User: The target is a bacterial protein of the lyase family, possibly a single domain of it. Where does the antibody Fv sit on it?
Target: SPQISALGQLKAACAQVNKDLGLLDAEKADAIIVAAKEIAANEHDDQFPIDVFQTGSGTSSNMNTNEVIANLALEHLGYAKGRYDVINPNDHVNKSQSTNDAYPSGFRLGLYAQVEALLA
Starting Fv: VH: EVQLVESGGGLVQPGGSLRLSCAASGYSITTGGLHWVRQAPGKGLEWVGYNLIRIGVINYNEKFKGRFTISSDKSKNTAYLQMNSLRAEDTAVYYCSRRDKIGGLDYWGQGTLVTVSS VL: DIQMTQSPSSLSASVGDRVTITCRASQAVGSYLAWYQQKPGKAPKLLIYSASTLQTGVPSRFSGSGSGTDFTLTISSLQPEDFATYYCQEYISSESTFGQGTKVEIK

Predicted complex (target, then binder):
Amino acid sequence: SPQISALGQLKAACAQVNKDLGLLDAEKADAIIVAAKEIAANEHDDQFPIDVFQTGSGTSSNMNTNEVIANLALEHLGYAKGRYDVINPNDHVNKSQSTNDAYPSGFRLGLYAQVEALLA
Amino acid sequence: EVQLVESGGGLVQPGGSLRLSCAASGYSITTGGLHWVRQAPGKGLEWVGYNLIRIGVINYNEKFKGRFTISSDKSKNTAYLQMNSLRAEDTAVYYCSRRDKIGGLDYWGQGTLVTVSS
Amino acid sequence: DIQMTQSPSSLSASVGDRVTITCRASQAVGSYLAWYQQKPGKAPKLLIYSASTLQTGVPSRFSGSGSGTDFTLTISSLQPEDFATYYCQEYISSESTFGQGTKVEIK
């Protein structure tokens, strides 16, 4: 769906920014970017429950997207799904996206640049 | 047990080429990343690049881009470092190493010596 | 890319001494830092990863500390087998960088 594709694009952009800023391990970032781009191409729509968007949908959709990406990235590196000690949906996929973190201004500027590149 | 064995080193003239091999056993090279590191005689360690072999993502130390090519053959559980346009300063022991899933490079081969001399 | 500067470049110490080696990154690397030991003619051996986590099988006299840009490897009581060169490495960036090394000689 367009919503799933948009989530994939956003997560790929975030992972790229985290990689560029040295906030996320480069190998993990590479696997996450590949996984997120597959989601952006709608290759994994069956991993997204239809009801995720209804109640608390922004938070639930984000958490579900993080888990799908983490497990795809794990598979892409040759690890079993659920090995969150290797790639964690919160610590790695959702890195720098929490409203409670004091982010450097560079992440927000970097994300803005990535989104502009996507819209071109 | 995890083992990495480098081969293909030797004497080559400046401008020449060599292909190094890194044969792995005890694990699949498609798990995690595989790194190349070199050490010139009497000098420190210098990172060359890595390959996330399962998905084909490769990153190089910019110093070597265009001259060195990282590749693999999954069916032989073997990684390769193709070195072209070799120079005297490329003389080094070349190691392959596996990146630990949580941290650093936890398994190393014994290295293969490349000597670039007239 | 990130430059990693180790201090000192070499040192000489007696068995039983406390030895401290420092590593400074040109920009923050979080806790994505490893320490390696290399003896002459041998491949490097991983000692510490994630700045402070001891690799399995490494003696407890080795410890790592620091975060961000300033990191320390400590050998609490130097042993004869600890004669080696030690390297730090950042592994956050796609162009990972090693420090230049610290040679530890036992008097």

Expert: On two helices and their adjoining loops, around acidic D25, E27 and D30 and the stretch from H76 to Y79. Target residues are unprefixed, H: and L: mark the heavy and light chains, and numbering is sequential along each chain. All structures and effects here are a model's predictions, plausible but untested.

User: The starting Fv is our baseline. What does L:I92M do?

Expert: It is expected to reduce affinity. Methionine keeps isoleucine's contacts with G22, L23 and L24 and the backbone hydrogen bond to A26, so contacts don't explain the loss.

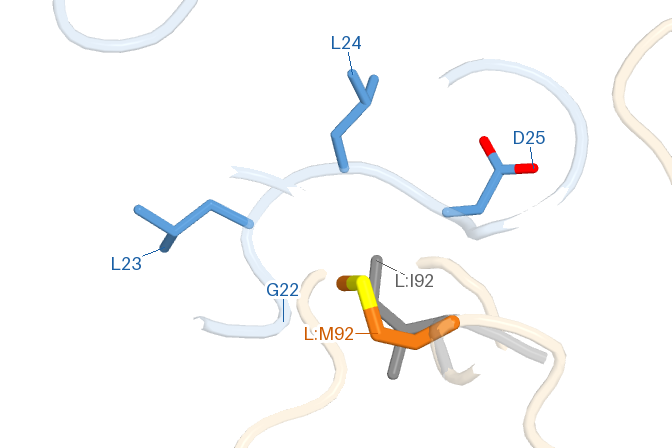
L:I92M beside G22, L23 and L24, with the old side chain gray, the new one orange and target residues blue. In every panel, a dashed line is a polar contact in that particular model; the text follows the consensus of the predictions, so the two can differ.

User: And H:L52A?

Expert: The modelled interface deteriorates sharply, leaving no reliable pose. This CDR-H2 leucine rests against E27 and L77, and alanine is probably too short to fill that space.

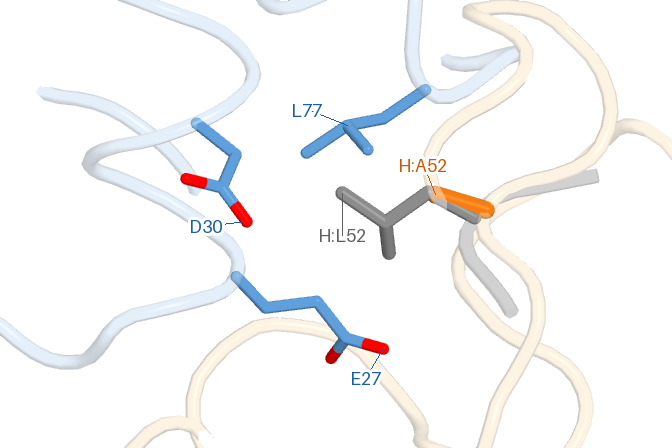
H:L52A with target E27, D30 and L77.

User: What about L:Y32W, in CDR-L1?

Expert: That is expected to reduce affinity. Tryptophan retains tyrosine's contact with D25 and also reaches L23, so touching more of the target is not enough.

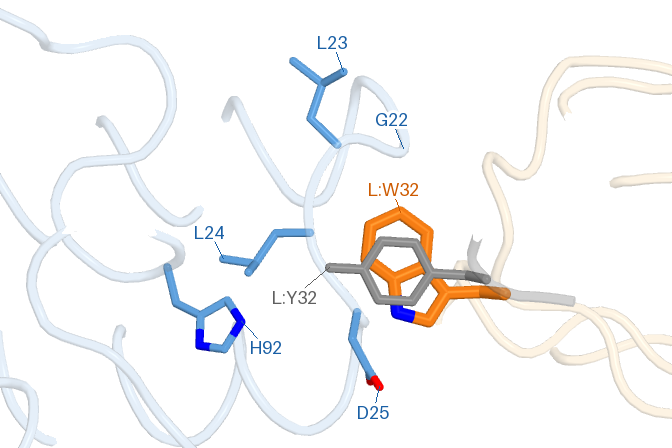
L:Y32W near target L23, L24 and D25.

User: How does H:G33R/L:Y32S/L:S93R fare?

Expert: The modelled interface deteriorates badly, with no dependable placement. H:G33 and L:S93 only graze E27 and A26, while L:Y32 lies against D25. The arginines may crowd the site, but no mutation can be singled out.

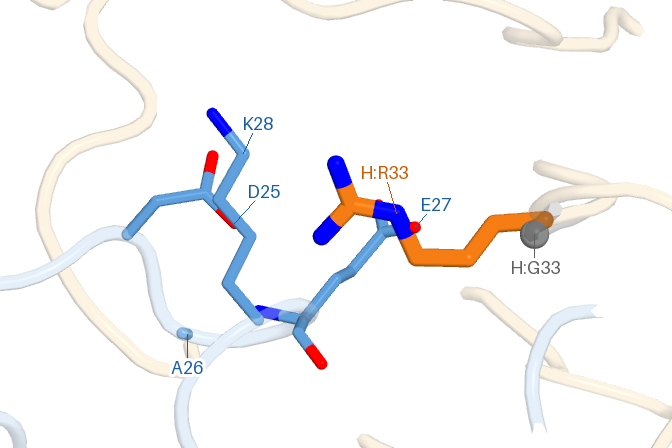
H:G33R near target D25 to K28, with the variant laid onto the earlier pose.

User: And H:L52R?

Expert: It is expected to reduce affinity greatly, and no convincing pose emerges. Despite the acids nearby, a long, charged side chain seems a poor substitute for leucine between E27 and L77.

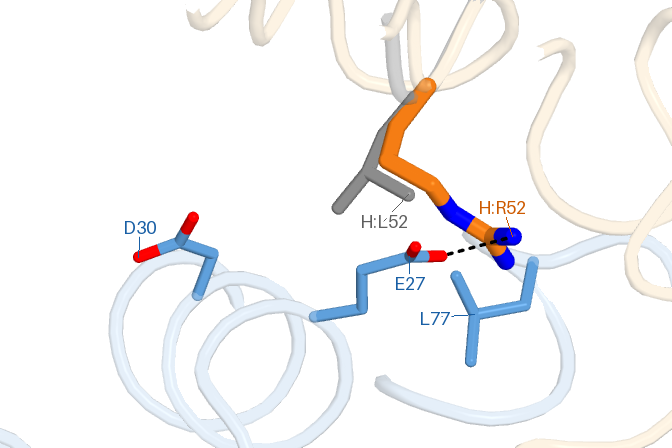
H:L52R with target E27, D30 and L77.

User: What happens with H:Y50L/H:N59V?

Expert: The modelled interface deteriorates severely, and the pose becomes uncertain. Both original residues hydrogen-bond to D30, and the tyrosine also leans on E27. Neither nonpolar replacement can supply such a bond, a plausible cause.

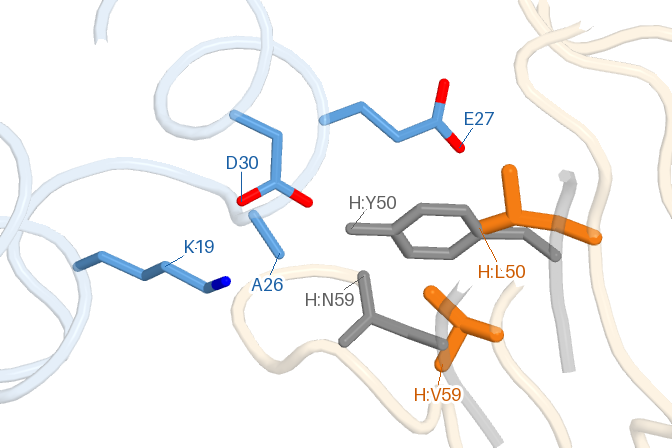
H:Y50L/H:N59V near target E27 and D30.

User: Take H:G33Q/H:I55P/L:Y32W.

Expert: This step is expected to reduce affinity steeply, and yields no trustworthy pose. H:I55 normally covers V34 and H76, and proline could distort its loop. However, the tryptophan is already unfavorable alone, and glutamine adds bulk near E27, so the blame may be shared.

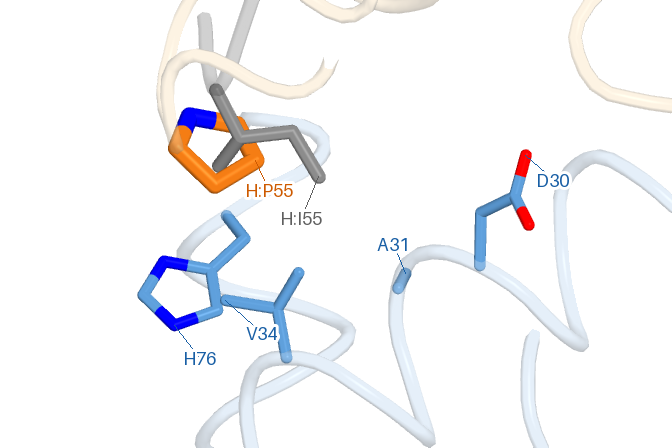
H:I55P near target V34 and H76.

User: What does H:L52G do?

Expert: The modelled interface deteriorates markedly. Glycine makes no lasting contact, and although H:I55 picks up A31, both H:Y50 and H:N59 lose their bonds to D30. With alanine and arginine, this suggests that leucine's size and nonpolar shape support the surrounding contacts.

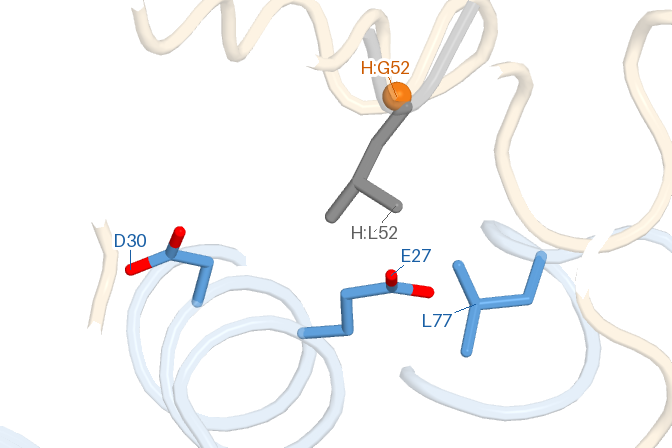
H:L52G with target E27, D30 and L77.

User: And L:I92Q, in CDR-L3?

Expert: It is expected to enhance affinity, and becomes the baseline. Glutamine keeps the G22 contact and the A26 backbone bond, trading packing on L23 and L24 for hydrogen bonds to the backbone of K19 and L24. L:S94 also bonds to K19. The amide seems to suit this exposed backbone.

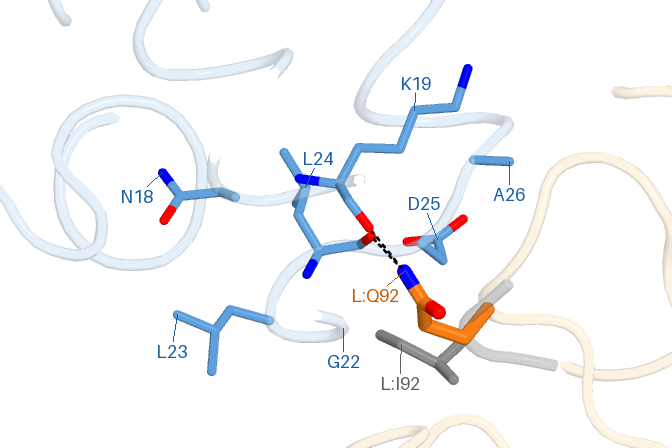
L:I92Q near target K19, G22, L24 and A26.

User: How about H:V57I/H:I102A/L:Y91H?

Expert: Predicted affinity is essentially unchanged, so the baseline stays. H:I57 meets D30 as valine does, and the other mutations alter only glancing contacts. H:N59 loses its D30 bond without an evident net cost.

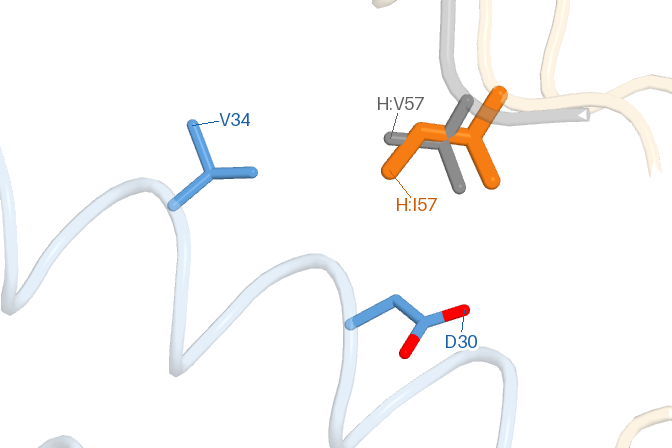
H:V57I beside target D30 and V34.

User: And H:Y50W/H:I55N/L:S93Y?

Expert: The modelled interface deteriorates drastically, with no credible pose. Tryptophan removes the hydroxyl available to D30, asparagine puts a polar group by V34 and H76, and tyrosine adds bulk near A26. Any could be responsible.

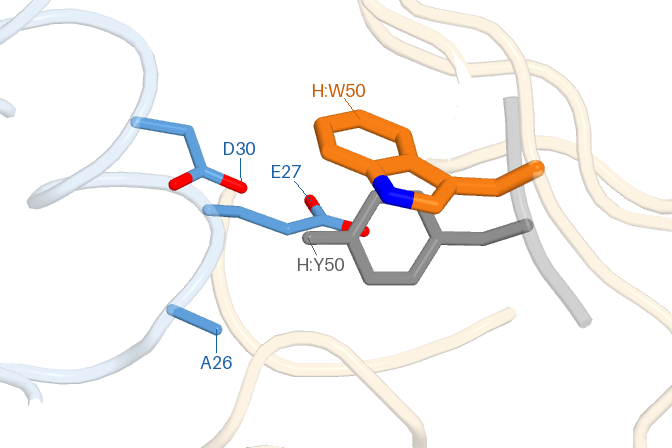
H:Y50W near target A26, E27 and D30.

User: What of H:G32R/H:Y50K?

Expert: The pair is expected to reduce affinity. Arginine packs against and hydrogen-bonds to Y79, but glycine's backbone bond to L77 disappears. Lysine forms a salt bridge with E27 while giving up tyrosine's bond to D30, and H:L52 leaves L77. The new contacts apparently don't repay these losses.

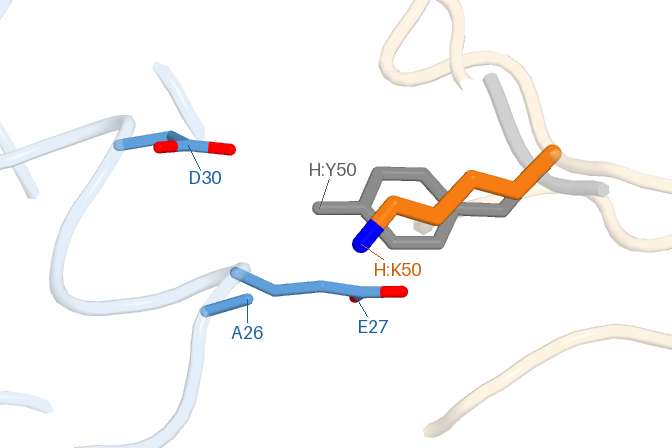
H:Y50K near target E27 and D30.

User: What does L:S31N/L:Y91L/L:Q92I do?

Expert: The modelled interface improves, making this the baseline. The restored isoleucine exchanges glutamine's side-chain hydrogen bonds for packing along G22 to L24. L:N31 makes no stable contact and L:L91 just brushes D25, yet H:I102 settles against D25 and K28, and H:L52 reaches D30. Since glutamine outdoes isoleucine on its own, the other mutations may help indirectly.

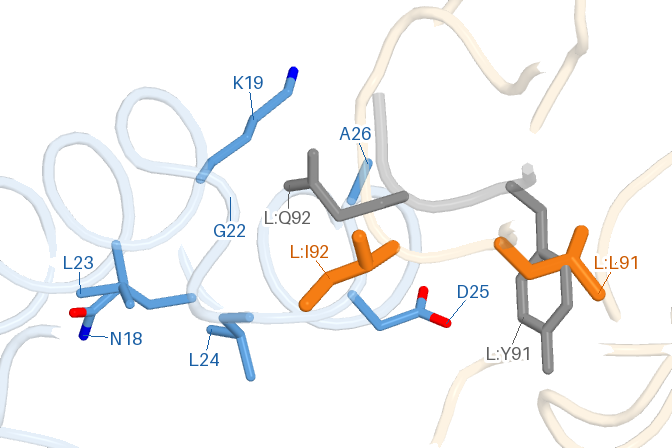
L:Q92I and L:Y91L near target G22 to A26.

User: And H:R99P, in CDR-H3?

Expert: That is expected to reduce affinity substantially. Arginine's salt bridges to D25 and E27 vanish, and proline hardly reaches E27. H:D100 and H:K101 also lose hydrogen bonds to Y79, suggesting a disturbed loop as well as a missing charge.

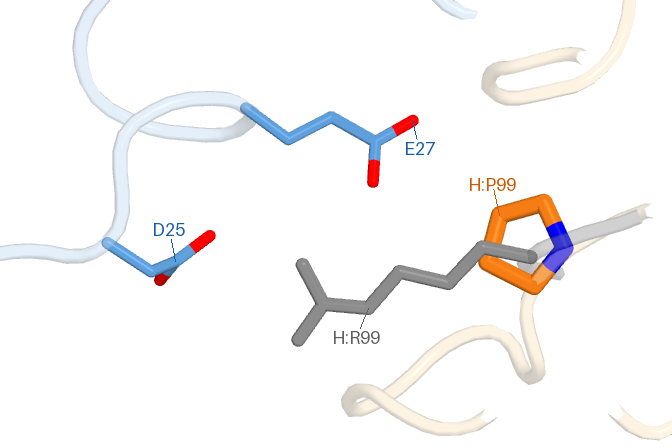
H:R99P with target D25 and E27.

User: How does H:T31I/L:Y32N fare?

Expert: It is expected to enhance affinity, and is carried forward. Isoleucine keeps threonine's contact with Y79, offering the ring a more hydrophobic surface. Asparagine loses tyrosine's hydrogen bond to K28 and most of its D25 contact, while H:K101 gains packing on R83 and H:I102 on V86. Neither mutation can be credited alone.

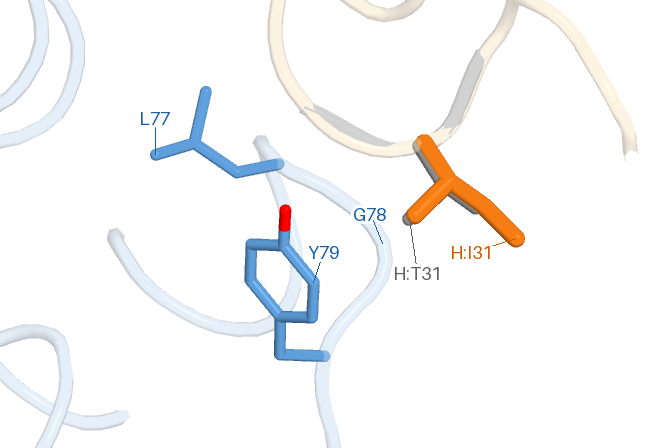
H:T31I beside target L77, G78 and Y79.

User: Which design is best overall?

Expert: That one, combining H:T31I/L:S31N/L:Y32N/L:Y91L. Its modelled interface is confidently placed and much improved over the start.
Final Fv: VH: EVQLVESGGGLVQPGGSLRLSCAASGYSITIGGLHWVRQAPGKGLEWVGYNLIRIGVINYNEKFKGRFTISSDKSKNTAYLQMNSLRAEDTAVYYCSRRDKIGGLDYWGQGTLVTVSS VL: DIQMTQSPSSLSASVGDRVTITCRASQAVGNNLAWYQQKPGKAPKLLIYSASTLQTGVPSRFSGSGSGTDFTLTISSLQPEDFATYYCQELISSESTFGQGTKVEIK

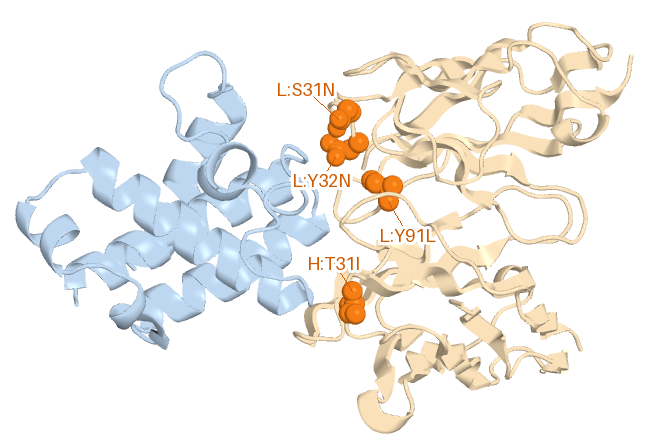
The final complex, with the target pale blue, the binder pale orange and side chains differing from the start as orange spheres.

User: So what does this target want from a binder?

Expert: The predictions favor polar partners for its acids, surrounded by well-fitted nonpolar side chains. H:R99 supplies positive charge to D25 and E27, H:H35 hydrogen-bonds to E27, and H:Y50 and H:N59 bond to D30. Leucine at H:52 fits among E27, D30 and L77, and H:I55 covers V34 and H76. Around L77 and Y79, the best design uses isoleucines at H:31 and H:102 and the backbone of H:G32. L:92 holds A26 through its backbone, and takes isoleucine or glutamine.

They argue against shrinking or charging H:52, proline at H:99, methionine at L:92 and tryptophan at L:32. Replacing H:Y50 or H:I55, or enlarging H:G33 or L:S93, also looks risky, though that evidence comes only from combined mutations.